Biochemist: The target is non-specific lipid-transfer protein 1 from Nicotiana tabacum: AITCGQVTSNLAPCLAYLRNTGPLGRCCGGVKALVNSARTTEDRQIACTCLKSAAGAISGINLGKAAGLPSTCGVNIPYKISPSTDCSKVQ

The starting nanobody, numbered sequentially along its chain, is: QLQLVESGGGLVQAGGSMRLSCAASGFHEILPMGWHRQAPGKQRELVAKIFEGFTKYDDSVKGRFTISRDNTKNTVYLQMNSLKVEDTAVYYCAAEGLRRSKLYRYWGQGTQVTVSS

Computed backbone of the complex, before any changes:
């Protein structure tokens, strides 16, 4: 199964963009790597849970940019990236 | 076995300083850790959180409290400066842990901080 460390390390390049302090940079490469590594339903649920936990501890995340990140990076993520997402229902 | 052990509480005069420590053991992943406090008759509330160098504070403690983490000791600290009587509470260390894709929050037993005027 994937780990929260893998999830956060892949998405660390996105933080400047999401916090409105910098450009996308290598963000979309990390997003694609995370999507490719999350191969099972359990992996995708773990990723969802890790992201919600990390986002709750980081000030200044632009929620609109976070919700739009899959479209921005050209990936299909079959759930809404938001604080209200029920990670147990992620397929 | 997952454990959180707080230390450092006690009695301090208003305007004084105090440092709380929380040693974590049995955690395999680094997820947010932090401090909450509960004053008599009130609900437990967030004081500060730390995750990978990022910090988040309750407005009432900004500029006075600093959270930090020593990963080599797996220990989280809360430096409390310019203490006020209103800061009197039981302070609880909290950590998040992942089990089978679900997030659980773990608590220490709490340490009393009493600020006298």
């Amino acid at each position: 199964a994937i780990t929260c460390g893998q999830v956060t390390s892949n998405l660390a390049p996105c933080l400047a963009y999401l916090r409105n302090t910098g450009p996308l940079g290598r963000c979309c490469g990390g997003v694609k790597a995370l999507v490719n590594s999350a191969r099972t339903t359990e992996d995708r649920q773990i990723a969802c849970t890790c992201l919600k936990s990390a986002a709750g501890a980081i000030s200044g995340i632009n929620l609109g940019k976070a919700a739009g990140l899959p479209s921005t990076c050209g990936v299909n993520i079959p759930y809404k990236i938001s604080p209200s997402t029920d990670c147990s229902k992620v397929q | 076995q997952l454990q959180l052990v707080e230390s450092g509480g006690g009695l301090v005069q208003a305007g004084g300083s105090m440092r709380l420590s929380c040693a974590a053991s049995g955690f395999h992943e680094i997820l947010p850790m932090g401090w909450h406090r509960q004053a008599p008759g009130k609900q437990r509330e967030l004081v500060a959180k730390i995750f990978e160098g990022f910090t988040k504070y309750d407005d009432s403690v900004k500029g006075r409290f600093t959270i930090s983490r020593d990963n080599t000791k797996n220990t989280v600290y809360l430096q409390m400066n310019s203490l006020k009587v209103e800061d009197t509470a039981v302070y609880y260390c909290a950590a998040e842990g992942l089990r089978r894709s679900k997030l659980y929050r773990y608590w220490g037993q709490g340490t009393q901080v009493t600020v006298s005027s």

Structural biologist: Every structure and outcome here is a computed prediction, with nothing measured.

Biochemist: I'm worried E52Q+K56N+S101T might wreck binding. Should I be?

Structural biologist: No, binding is predicted to improve, making this the running best. In CDR3, Thr101 keeps serine's contacts with target Gln45, Ile46 and Thr49 and also reaches Glu42, perhaps helped by its extra methyl. In CDR2, Gln52 still hydrogen-bonds to target Thr8, while Asn56 loses lysine's bond to the target backbone.

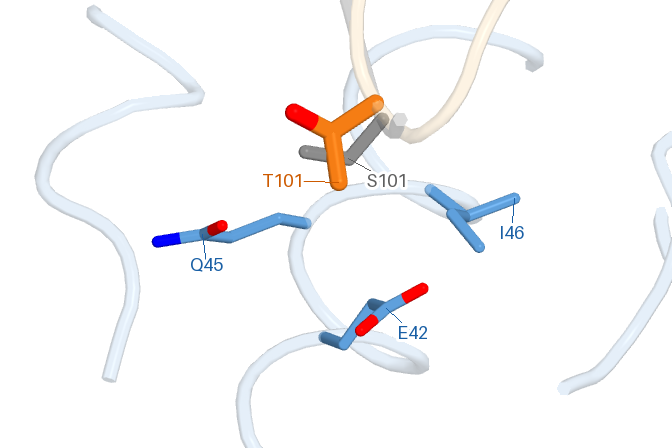
S101T beside target Glu42, Gln45 and Ile46, with the old side chain gray, the new one orange and target residues blue. In every panel, a dashed line is a polar contact in that particular model; the discussion ignores those that don't recur across predictions.

Biochemist: Compared with the running best, does P32A improve binding?

Structural biologist: Yes, slightly, in the prediction, so it is kept. Ala32 in CDR1 gives up proline's contact with target Ala57, but binder Phe51, Gln52 and Leu98 gain packing. Removing the rigid ring may let neighbouring loops settle.

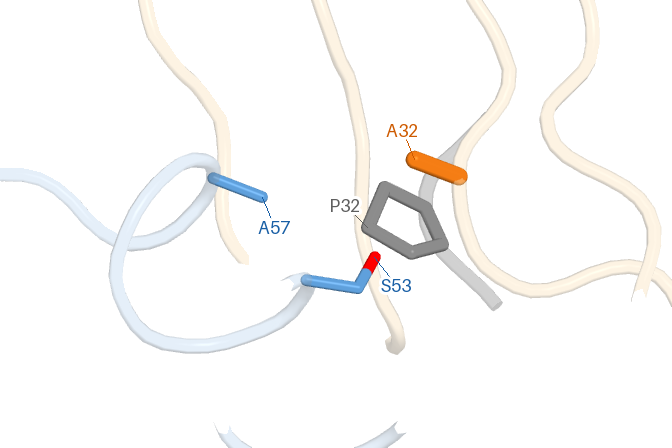
P32A with target Ser53 and Ala57.

Biochemist: Is complex formation favoured or disfavoured by E29W+F54V+T55W?

Structural biologist: Strongly disfavoured, the model predicts, so the running best stands. Beforehand, Glu29 in CDR1 bonds to the backbone of target Cys4, and Phe54 in CDR2 lies against target Leu15 and Ile58. The mutant cannot be placed reliably, so I can only suspect that losing that bond, shrinking Phe54 or adding bulky tryptophans hurts.

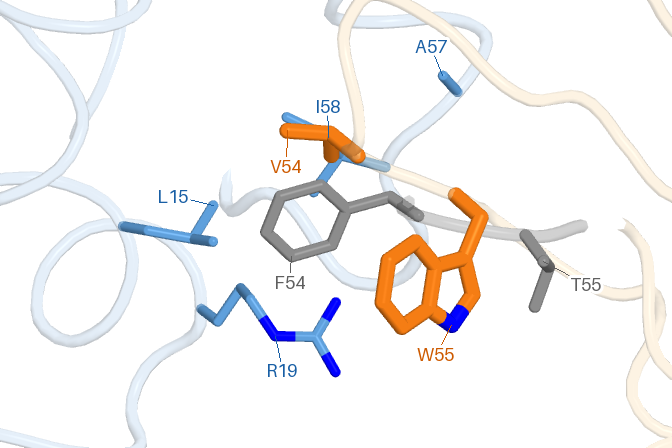
F54V+T55W with target Leu15, Arg19, Ala57 and Ile58.

Biochemist: Should I worry that E29Y+Q52R+L103T might spoil binding?

Structural biologist: Yes, binding is predicted to worsen, and the mutant is dropped. Arg52 keeps the hydrogen bond to target Thr8, but Tyr29 loses the one to target Cys4, and the shorter Thr103 in CDR3 only grazes target Thr49. Any of the substitutions could contribute.

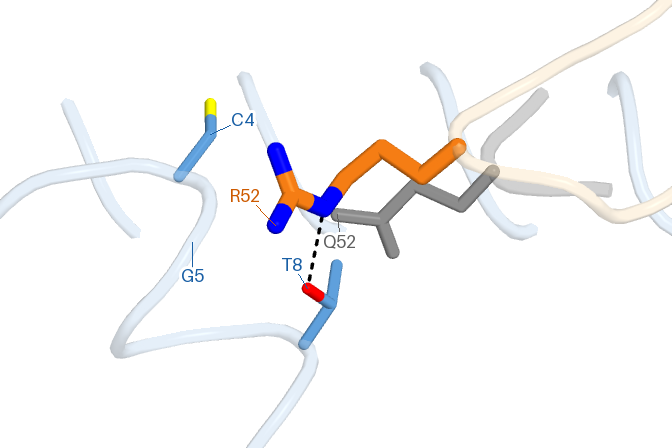
Q52R with target Cys4, Gly5 and Thr8.

Biochemist: Does the T101S version bind better than the running best?

Structural biologist: No, predicted binding declines, so threonine stays. Ser101 gains a hydrogen bond to target Gln45 but no longer reaches Glu42, and binder Glu29 lets go of target Cys4. Threonine's methyl seems worth more than the extra bond.

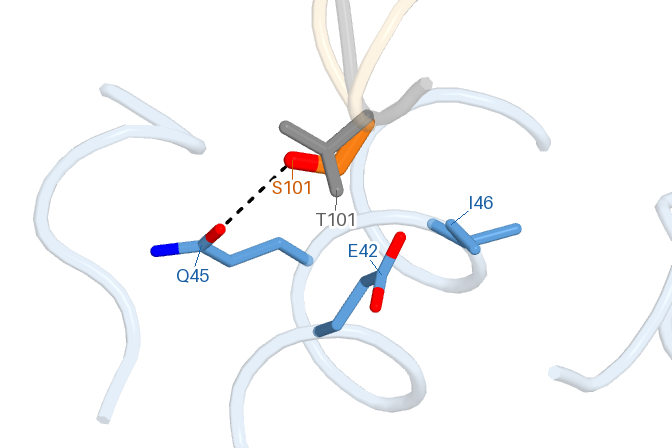
T101S with target Glu42, Gln45 and Ile46.

Biochemist: Does E29D+Q52E+G97V favour or disfavour the complex?

Structural biologist: Neither; predicted binding is about level, and the running best is unchanged. The shorter Asp29 loses target Cys4, Glu52 still bonds to target Thr8, and Val97, like glycine, makes no lasting contact. New bonds from binder Lys49 and Thr55 to the target backbone may compensate.

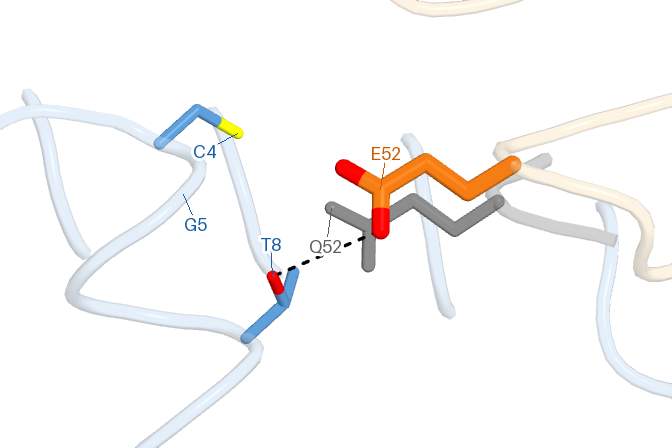
Q52E with target Cys4, Gly5 and Thr8.

Biochemist: I'm concerned E96D+K102R could damage binding. Am I right to be?

Structural biologist: No, it is expected to enhance binding, and both CDR3 substitutions carry forward. Asp96 loses glutamate's hydrogen bond to target Ser53, while Arg102, like lysine, only brushes target Thr49. Both charges are conserved, and the contacts don't explain the gain.

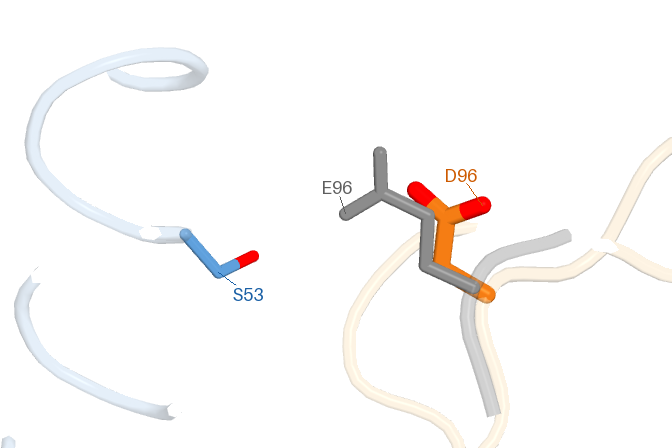
E96D with target Ser53.

Biochemist: Against the running best, is binding improved by E29I+L103N?

Structural biologist: No, modelled binding declines, so neither is kept. Binder Glu29 rests against target Thr3 and Cys4 and bonds to the backbone of Cys4 and Gly5. Isoleucine's side chain cannot hydrogen-bond and loses all of this, which may explain the decline. Asn103 stays peripheral, as leucine is, while binder Phe51 loses much of its packing.

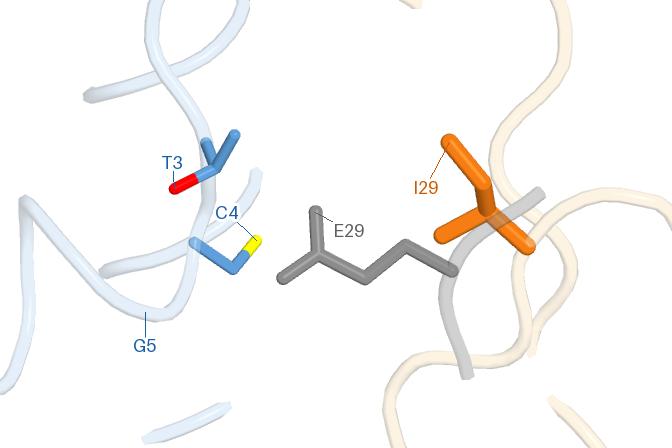
E29I with target Thr3, Cys4 and Gly5.

Biochemist: Is association favoured or disfavoured by E29L+Q52N+T101V?

Structural biologist: Heavily disfavoured in the prediction, and the mutant is set aside. It alters the residues holding target Cys4, Thr8 and the helix around Ile46 all at once. That may be too much, but no dependable arrangement emerges to show which contacts fail.

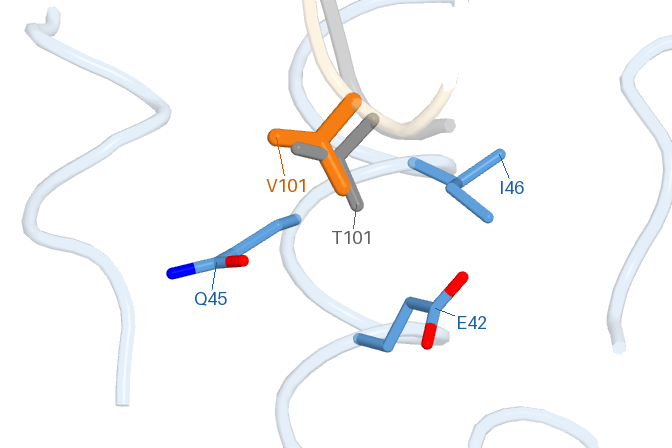
T101V from the combined mutant, with target Glu42, Gln45 and Ile46.

Biochemist: Should I be worried about T101V alone?

Structural biologist: Yes, binding is predicted to weaken, so Thr101 remains. Valine keeps target Gln45 but loses Glu42, Ile46 and the bond from the binder backbone to target Thr49. Binder Gln52 also leaves target Thr8. Since valine has nearly threonine's shape, the hydroxyl probably matters too at this partly polar patch.

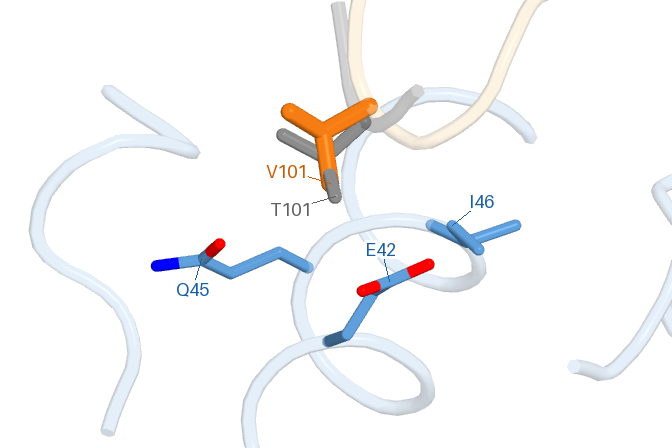
T101V with target Glu42, Gln45 and Ile46.

Biochemist: Could you tell me whether G53E improves on the running best?

Structural biologist: No, computed binding declines, and glycine stays. Neither residue at this CDR2 position makes lasting target contact, yet binder Glu29 loses its hold on target Thr3 and Cys4. The effect looks indirect, with glycine perhaps allowing a loop shape that glutamate resists.

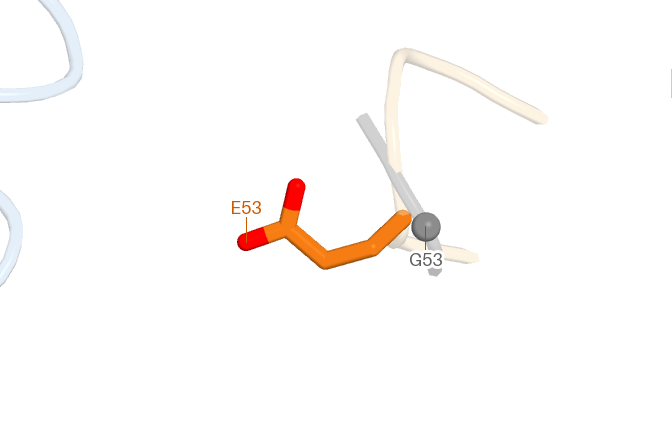
G53E, with no target residue near enough to be drawn.

Biochemist: Is complex formation favoured or disfavoured by H28A+L98M+Y104E?

Structural biologist: Favoured, by prediction, and this becomes the running best. Where Leu98 in CDR3 only skims target Cys4, Ile46 and Thr49, the longer, flexible methionine nestles against them. That is a plausible source of the gain, though binder positions 28 and 104, without lasting contact before or after, could act indirectly.

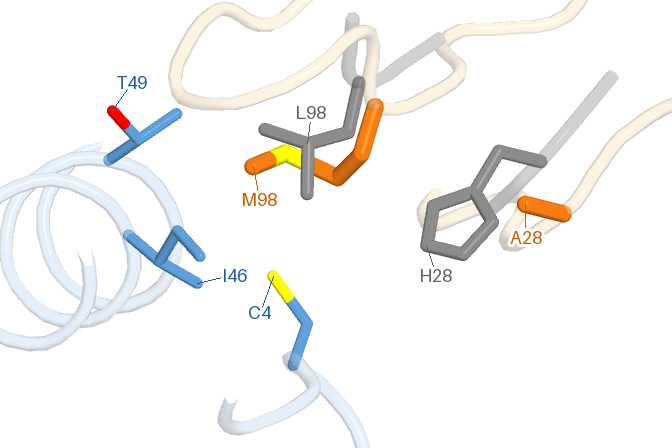
H28A+L98M with target Cys4, Ile46 and Thr49.

Biochemist: I'm worried E29R might hurt binding. Should I be?

Structural biologist: Yes, weaker binding is predicted, so Glu29 stays. Arginine loses the bonds to target Cys4 and Gly5 and merely grazes Ile46, while binder Met98 and Thr101 lose some packing. That stretch of target backbone probably wants a hydrogen-bond acceptor, and arginine offers donors.

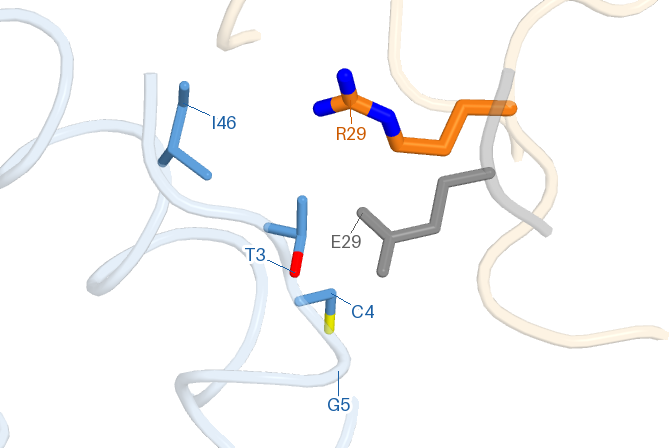
E29R with target Thr3, Cys4, Gly5 and Ile46.

Biochemist: Compared with the running best, does F51L+Q52N+M98L bind better?

Structural biologist: No, predicted binding falls sharply, and none is kept. Leu51 retains target Ala54 and Ala57 but loses the aromatic ring's reach to Ser53 and Ile58. Leu98 loosens methionine's contacts, while Asn52 preserves the bond to target Thr8. Reduced packing is the likely cause, though the blame can't be apportioned.

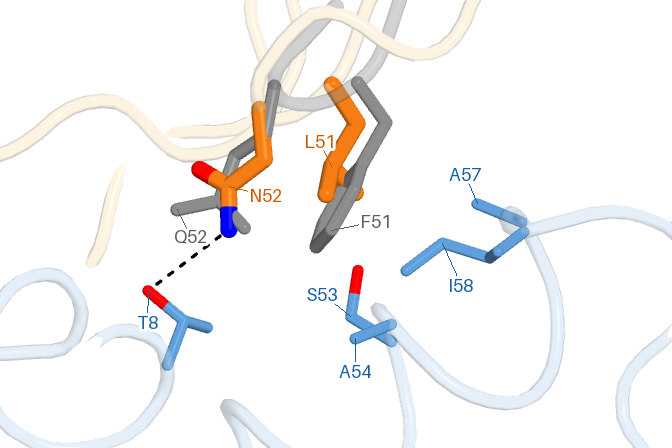
F51L+Q52N with target Thr8, Ser53, Ala54, Ala57 and Ile58.

Biochemist: Does E29D+Q52E+M98L favour or disfavour complex formation?

Structural biologist: It is predicted to disfavour it greatly, so the running best holds. Asp29 disengages from the target's N-terminal residues, Glu52 loses the bond to target Thr8, and Leu98 packs only against target Thr49. E29D+Q52E is tolerated alongside G97V in the earlier design, so the cost may come from losing methionine as well, or from the changed background.

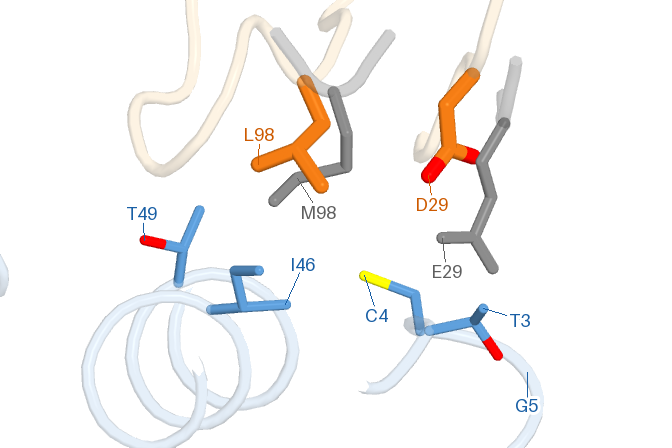
E29D+M98L with target Thr3, Cys4, Gly5, Ile46 and Thr49.

Biochemist: Which design is best overall?

Structural biologist: The one carrying H28A+P32A+E52Q+K56N+E96D+L98M+S101T+K102R+Y104E. It is predicted to bind far better than the start, with a confidently modelled interface. Its sequence is: QLQLVESGGGLVQAGGSMRLSCAASGFAEILAMGWHRQAPGKQRELVAKIFQGFTNYDDSVKGRFTISRDNTKNTVYLQMNSLKVEDTAVYYCAADGMRRTRLERYWGQGTQVTVSS

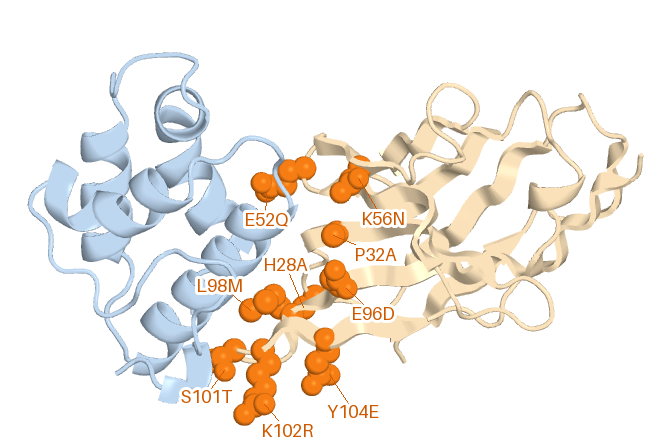
The whole final complex, with the target pale blue, the binder pale orange and side chains that differ from the start as orange spheres.

Biochemist: What does this target want from a binder?

Structural biologist: The predictions favour glutamate at binder position 29, long enough to hydrogen-bond to the backbone of target Cys4 and Gly5, with binder Leu31 packing alongside. Position 52 suits a polar side chain such as glutamine, bonding to target Thr8.

They also favour large nonpolar side chains, though these are only varied in combination: Phe51 against target Ser53, Ala54, Ala57 and Ile58, Phe54 against target Leu15 and Ile58, and Met98 against target Cys4, Ile46 and Thr49. At binder position 101, threonine, with both methyl and hydroxyl, suits the target helix from Glu42 to Thr49.

In the binder, they argue against hydrophobic or positive residues at 29, serine or valine at 101, glutamate in place of Gly53, and shorter side chains at 51, 54 and 98.